User: My minibinder covers a surface of strands, loops and helices on a bacterial YdhG-like domain-containing protein.

The target is: MVQSKAATVEEYLGELPDDRRDAVAEVREVILANLPEGYDEGMAWGMITYSVPLSRSGATYNGKPLGYVALASQKNYLSLYLTCVDGGREQEFRAEFEAAGHKLDMGRSCVRFKRVADLPLDVIGREVARYPVDEFLALATAARSTR

The starting binder is: MIIATEEADGYIFVAYYDERGDLAHYAIDENGNRLDFTGLEHMVIHNFQQQQDIETEEDVKENLSKIVEKYKKEFLQ

Modelled complex:
Amino acid sequence: MVQSKAATVEEYLGELPDDRRDAVAEVREVILANLPEGYDEGMAWGMITYSVPLSRSGATYNGKPLGYVALASQKNYLSLYLTCVDGGREQEFRAEFEAAGHKLDMGRSCVRFKRVADLPLDVIGREVARYPVDEFLALATAARSTR
Amino acid sequence: MIIATEEADGYIFVAYYDERGDLAHYAIDENGNRLDFTGLEHMVIHNFQQQQDIETEEDVKENLSKIVEKYKKEFLQ
Repeated sequence: MVQSKAATVEEYLGELPDDRRDAVAEVREVILANLPEGYDEGMAWGMITYSVPLSRSGATYNGKPLGYVALASQKNYLSLYLTCVDGGREQEFRAEFEAAGHKLDMGRSCVRFKRVADLPLDVIGREVARYPVDEFLALATAARSTR
Repeated sequence: MIIATEEADGYIFVAYYDERGDLAHYAIDENGNRLDFTGLEHMVIHNFQQQQDIETEEDVKENLSKIVEKYKKEFLQ
């Protein structure tokens, strides 16, 4: 599968088969409904990315906006990337996910799913809402410094 | 289980299968310290890998070389 070259979210959604488009669109709506102010939606790395604009973060290590959340259709599943879960919330997020009656299929920052029904959308929404831009920037800076 | 390694820019990049059986990567720095890909690094590298057709050990080695170049481009400028 070739990485998408779509420049807009709408163009990306238009590339997807109907079932994948519908699933991505539904999760996208949950993200948008819960995303703290200051994040921008766009396309980066062939996926829908929610990131801090450079005007807010200043220079970054690679010159690109820092990605907070991302959503992509993959060959065999869909990926929801939650970068802050990987930074110390793994056990708590898993517990919340499983308490909602769903099995978490997650490796590091990537939650894998095949259908929207696989996801507890309220748990996802709360995690998306968890880190205002300034808090995310502080975590990202600290993580980079320990390298 | 380590499948392949590649040395670049003072790092040793490693491809292995994790406990879930998924192909994963890390780096080893000049001092021998393991540097796991976490957060943003994981998001970028993992997504890049998902778009490769990886079936054989030879594919794993080719993918590792692409991972090394992607990492250099995105994170070692």

What holds them together?

Reply: The binder's first helix lies across target W45, M47 and Y81, while acidic binder residues meet arginines and lysines nearby. Every structure and binding effect here is computed by prediction, not measured. Each design is compared with the parent sequence, the best one so far.

User: Is binding worse or better with Q50R and E74Y?

Reply: Predicted worse, so the parent stays. Q50, in the first helix, touches target Q74 and hydrogen-bonds to Y77. E74, in the second, hydrogen-bonds to target W45 and pairs with K64, a salt bridge tyrosine cannot make. No reliable pose emerges, and either substitution could be responsible.

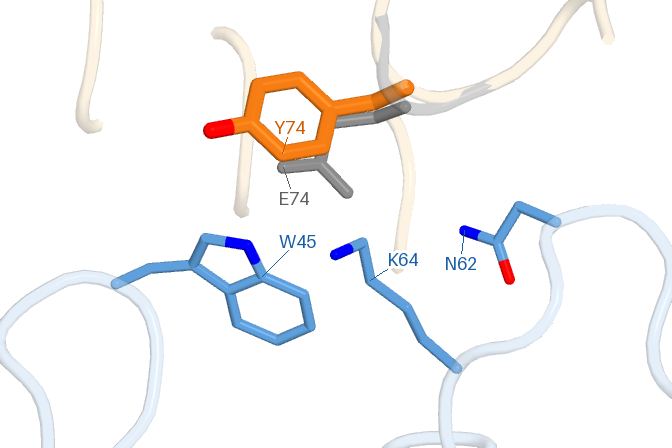
E74Y near target W45, N62 and K64, with the old side chain gray, the new one orange and target residues blue. Here and below, any dashes link polar atoms that lie close in one sampled model; the text follows the consensus of the predictions, so the two can differ.

User: What would you expect from F75Y?

Reply: Expect much weaker binding; it is dropped. F75, in the second helix, rests against target Y61. The variant has no dependable pose, but the added hydroxyl may be poorly accommodated at this aromatic contact.

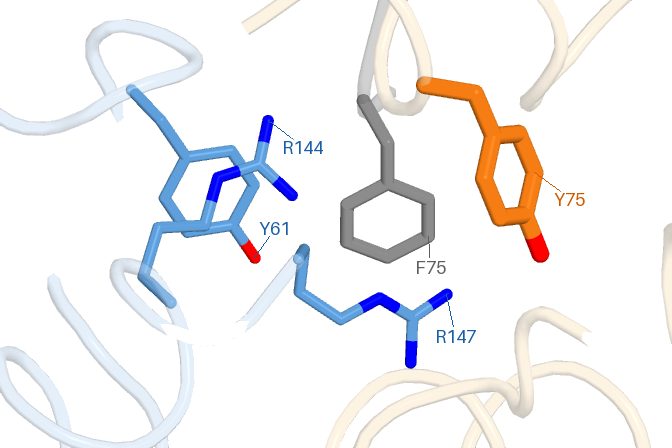
F75Y laid onto the parent's pose, with target Y61, R144 and R147.

User: Is H46D deleterious?

Reply: No, it is predicted to be advantageous and joins the parent sequence. In the first helix, aspartate keeps histidine's hydrogen bond and packing with target Y81 but gives up C110. A carboxylate may be a better acceptor for the tyrosine hydroxyl.

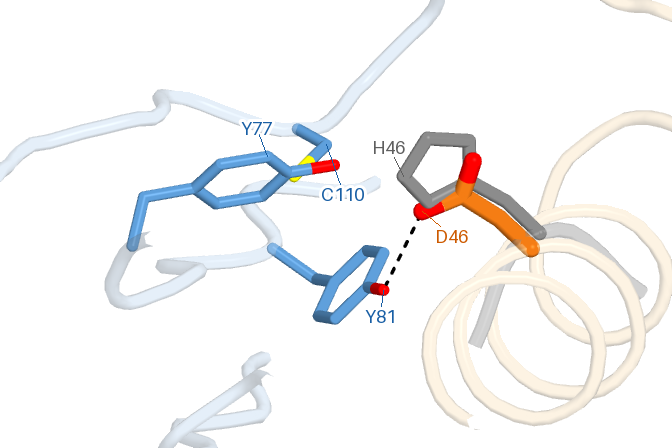
H46D with target Y77, Y81 and C110.

User: Is the variant with D53E and E55Y worth synthesizing for tighter binding?

Reply: Likely yes; predicted binding improves, and both carry forward. In the loop after the first helix, the longer E53 keeps the salt bridge to target K75 and also reaches the M1 backbone. Position 55, previously without a steady contact, now lays a tyrosine against K75. Their contributions cannot be separated.

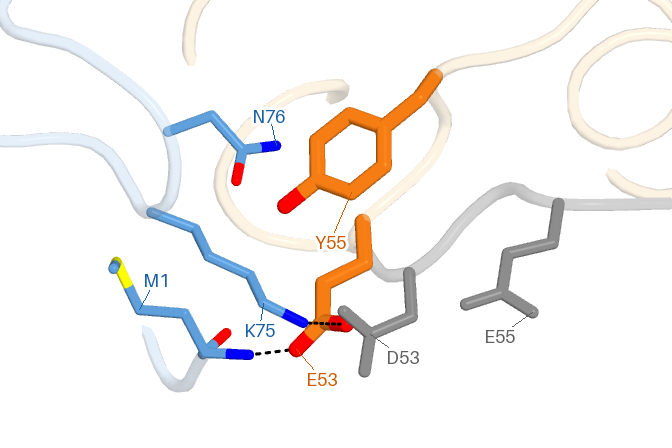
D53E and E55Y with target M1, K75 and N76.

User: Say whether L40A with N47Q raises binding.

Reply: It doesn't; predicted binding is flat, and the parent stays. Both sit in the first helix. Alanine loses leucine's contact with target Y61 and only grazes G67 and T83. Glutamine preserves asparagine's hydrogen bonds to target Q74 and the W45 backbone, while trading Y81 contacts for packing on W45.

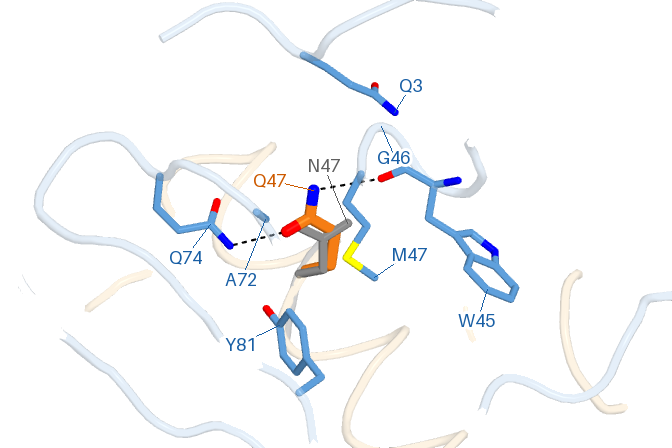
N47Q with target W45, M47, Q74 and Y81.

User: Should N47Y keep, gain or lose binding?

Reply: It is expected to lose binding and is set aside. Tyrosine reaches target Q3, A72 and the G46 backbone, but forfeits the hydrogen bonds to Q74 and the W45 backbone. The amide's bonding pattern seems to matter more than added bulk.

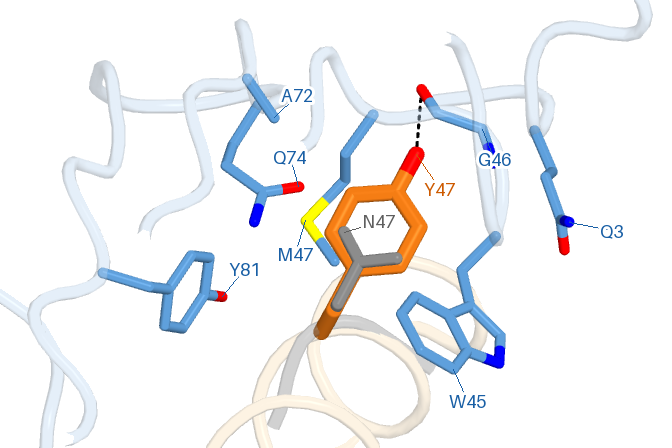
N47Y with target Q3, W45, G46, A72 and Q74.

User: Is binding worse or better with Q50W?

Reply: Far worse in the prediction, so Q50 stays. No trustworthy pose is found. Tryptophan may be too bulky to reproduce glutamine's fit against target Q74 and hydrogen bond to Y77.

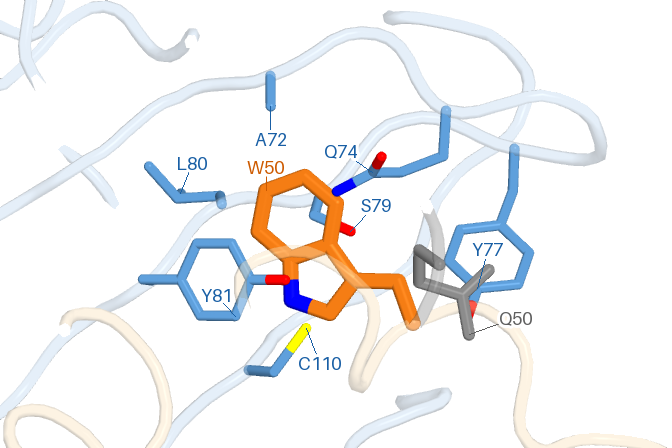
Q50W laid onto the parent's pose, with target Q74, Y77 and Y81.

User: What would you expect from L64F?

Reply: Expect stronger binding, probably; it enters the parent sequence. Neither side chain at this second-helix position steadily touches the target. Elsewhere, binder R20 gains contact with target E90, and binder D22 switches from target R112 to R94. The benefit may be indirect, through the binder's own packing.

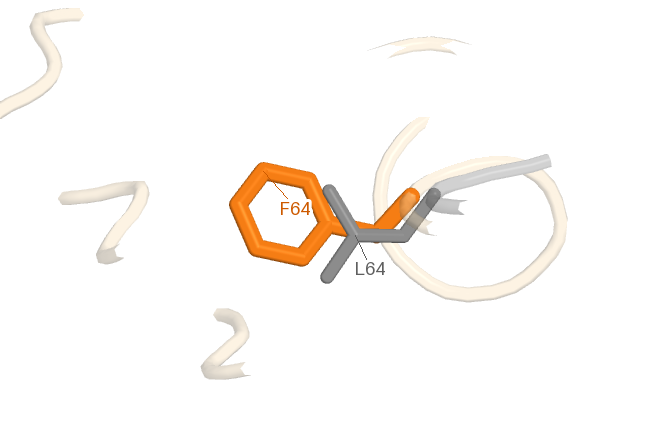
L64F, with no target residue close enough to draw.

User: Is Q50F deleterious?

Reply: Yes, severely so in the prediction, and it is rejected. Phenylalanine still lies against target Q74 and Y77 but cannot hydrogen-bond to Y77. Together with the tryptophan result, this suggests that an aromatic ring cannot replace the amide.

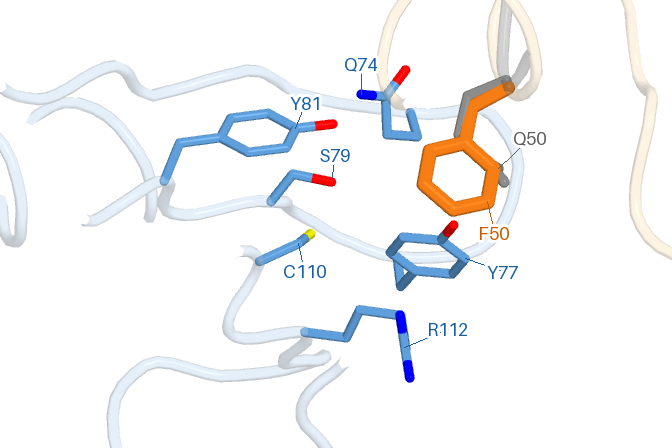
Q50F with target Q74, Y77 and Y81.

User: Is G39N with E74D worth synthesizing?

Reply: No, its predicted binding is worse, so the parent stands. G39, in the first helix, bonds to target S109 through its backbone; asparagine adds hydrogen bonds to D86 and the T83 backbone. The shorter D74 loses target W45 and K64, keeping only its backbone bond to N62. That loss may outweigh the gains, though neither substitution is isolated.

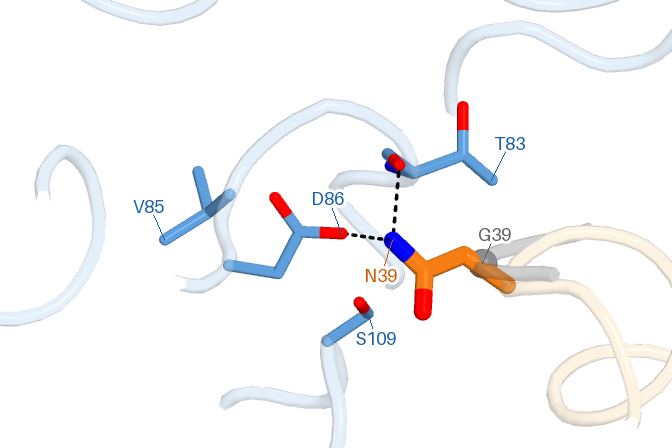
G39N with target T83, D86 and S109.

User: Say whether N47K raises binding.

Reply: It doesn't; it sharply lowers predicted binding and is discarded. Lysine retains a hydrogen bond to target Q74 but loses Y81 and the W45 backbone bond. Tyrosine also loses that W45 bond while glutamine keeps it, suggesting that it matters.

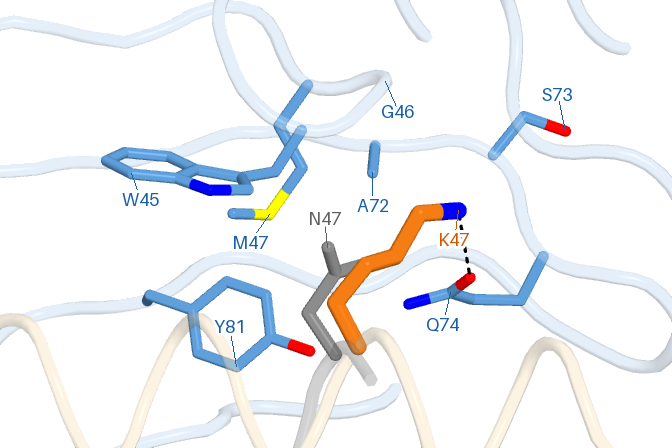
N47K with target W45, M47, Q74 and Y81.

User: Should L23K with E53R keep, gain or lose binding?

Reply: It is predicted to lose a great deal, and neither is kept. L23, on the third strand, only brushes target R108, and lysine makes no steady contact. R53 loses the M1 backbone bond and puts a positive charge beside target K75 in place of a salt bridge. Repulsion plausibly contributes.

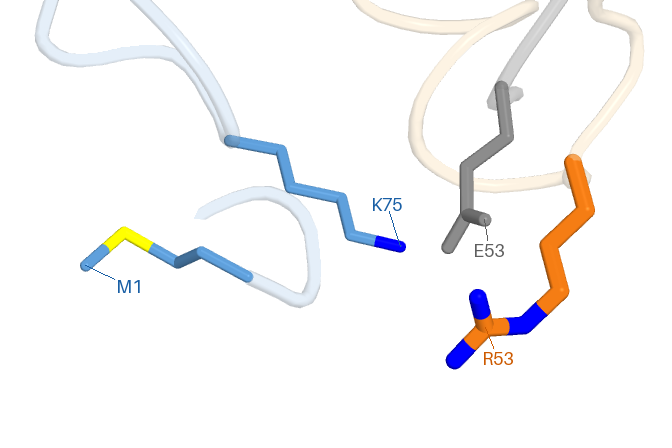
E53R with target M1 and K75.

User: Is binding worse or better with D18E and F75Y?

Reply: Predicted much worse, leaving the parent unchanged. On the second strand, E18 preserves aspartate's salt bridge to target R108. Y75 only skims target Y61 and N62, where phenylalanine sits against Y61. F75Y alone also fares very poorly, making it the likelier cause.

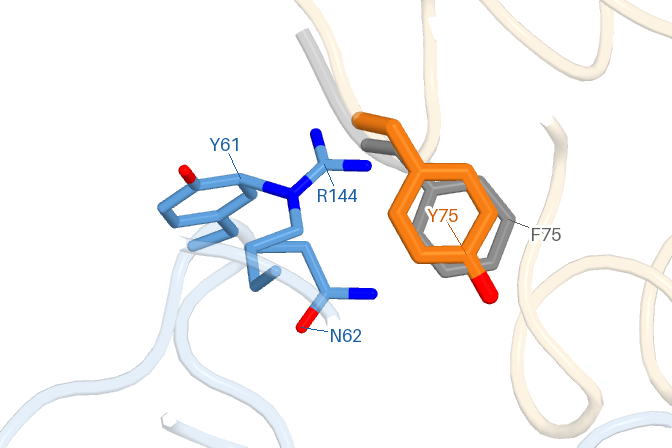
F75Y with target Y61, N62 and R144.

User: What would you expect from D18W with G39Y?

Reply: Expect weaker binding; both are dropped. W18 exchanges the salt bridge with target R108 for packing. Y39 makes broad contact with target Y68, Y81, T83 and D86, but binder M43 loses T83 and binder N47 stops packing against Y81. Crowding or the lost charge pair could explain it.

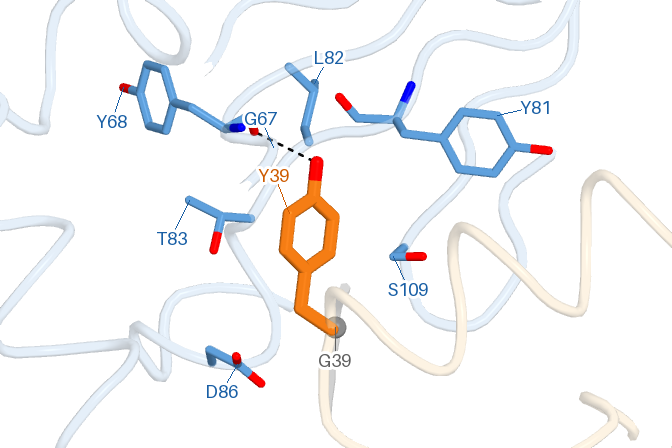
G39Y with target Y68, Y81, T83 and D86.

User: Is E41Q deleterious?

Reply: Yes, it is predicted to be, so E41 stays. This first-helix glutamate pairs with target R147, whereas glutamine has no steady contact. Binder F75 also loses target Y61. Since the side chains are similar in size, charge is probably what counts.

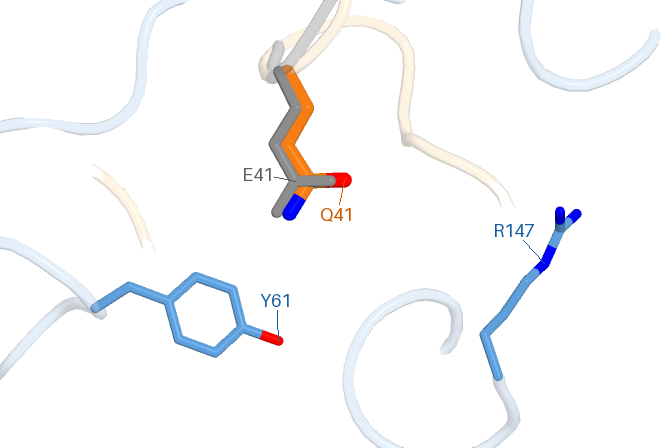
E41Q with target Y61 and R147.

User: Is D18P with F75L worth synthesizing?

Reply: No, it is predicted to bind far worse, and the parent remains. Proline removes the salt bridge to target R108 and may distort the strand. Leucine hardly reaches target Y61, weakening the contact phenylalanine makes. Either could account for the drop.

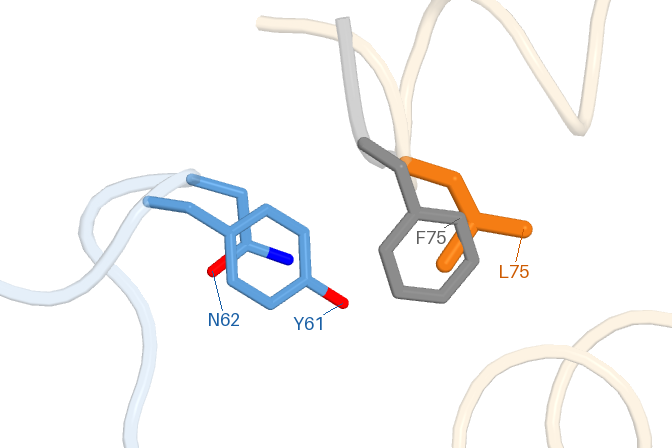
F75L with target Y61 and N62.

User: Say whether I12T with H25Y raises binding.

Reply: It does in the prediction, and both join the parent sequence. These positions, on the second and third strands, have no steady target contact before or after, so the contacts do not explain the gain.

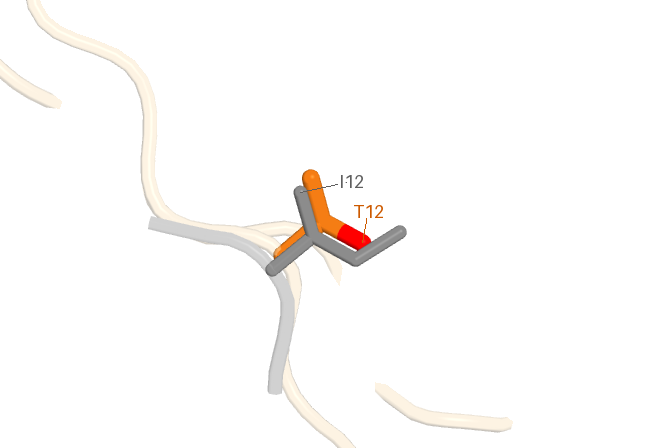
I12T, with no target residue near enough to draw.

User: Should Y71M keep, gain or lose binding?

Reply: It is expected to lose binding, so Y71 stays. This second-helix tyrosine hydrogen-bonds to target R147. Methionine lacks the hydroxyl and makes no steady contact, which probably explains the decline.

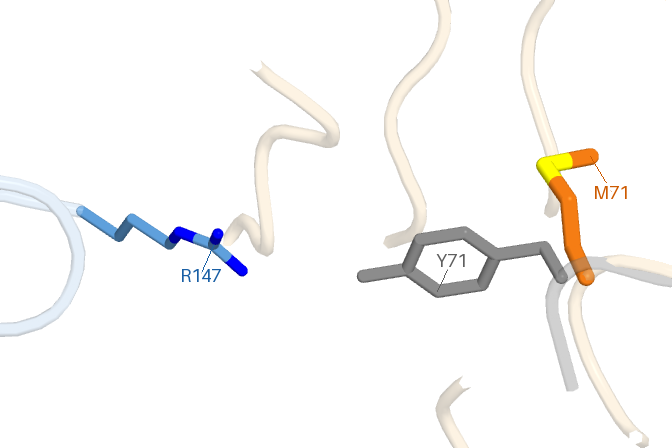
Y71M with target R147.

User: Is binding worse or better with L35K?

Reply: Predicted far worse, and it is not kept. On the fourth strand, leucine lies against target R147. Lysine still touches that arginine but brings a like charge to it, so repulsion is the likely cause.

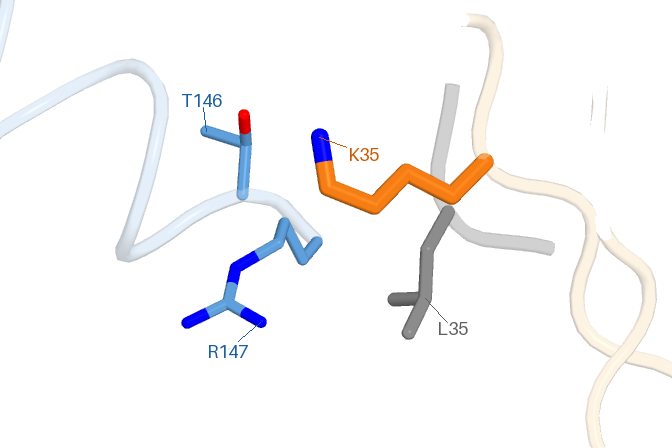
L35K with target T146 and R147.

User: Which design comes out best overall?

Reply: The one carrying I12T, H25Y, H46D, D53E, E55Y and L64F. It has a confidently modelled interface and far better predicted binding than the start.

Its sequence is: MIIATEEADGYTFVAYYDERGDLAYYAIDENGNRLDFTGLEHMVIDNFQQQQEIYTEEDVKENFSKIVEKYKKEFLQ

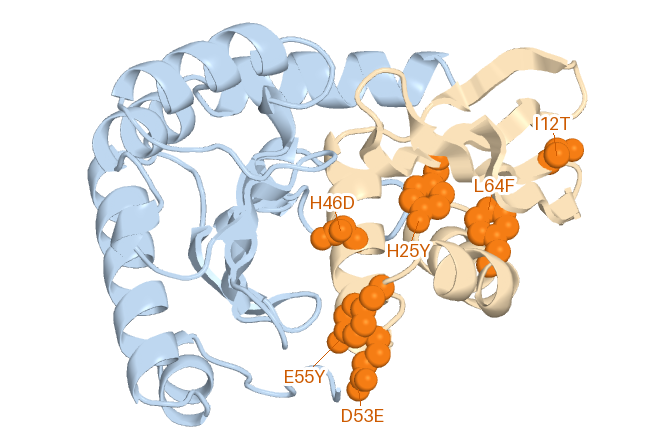
The final complex, with the target pale blue, the binder pale orange and side chains that differ from the start as orange spheres.

User: What does this target want from a binder?

Reply: The predictions favor a first helix with hydrophobic M43 and V44 against target W45, aspartate at 46 bonding to target Y81, and amides at 47 and 50 reaching the target's W45 backbone, Q74 and Y77. In the second helix, they favor phenylalanine at 75 against target Y61.

Around that center, they favor acids facing positive charges: binder E41 with target R147 and, on evidence from paired substitutions, binder D18, E53 and E74 with target R108, K75 and K64. Target R147 also suits leucine at binder position 35 and a tyrosine hydroxyl at 71. Away from the interface, F64 and the T12 and Y25 pair are favored for unclear reasons.

The predictions disfavor aromatic rings at binder positions 47 and 50, tyrosine at 75, neutralizing E41, and positive charge at 35, 47 and probably 53.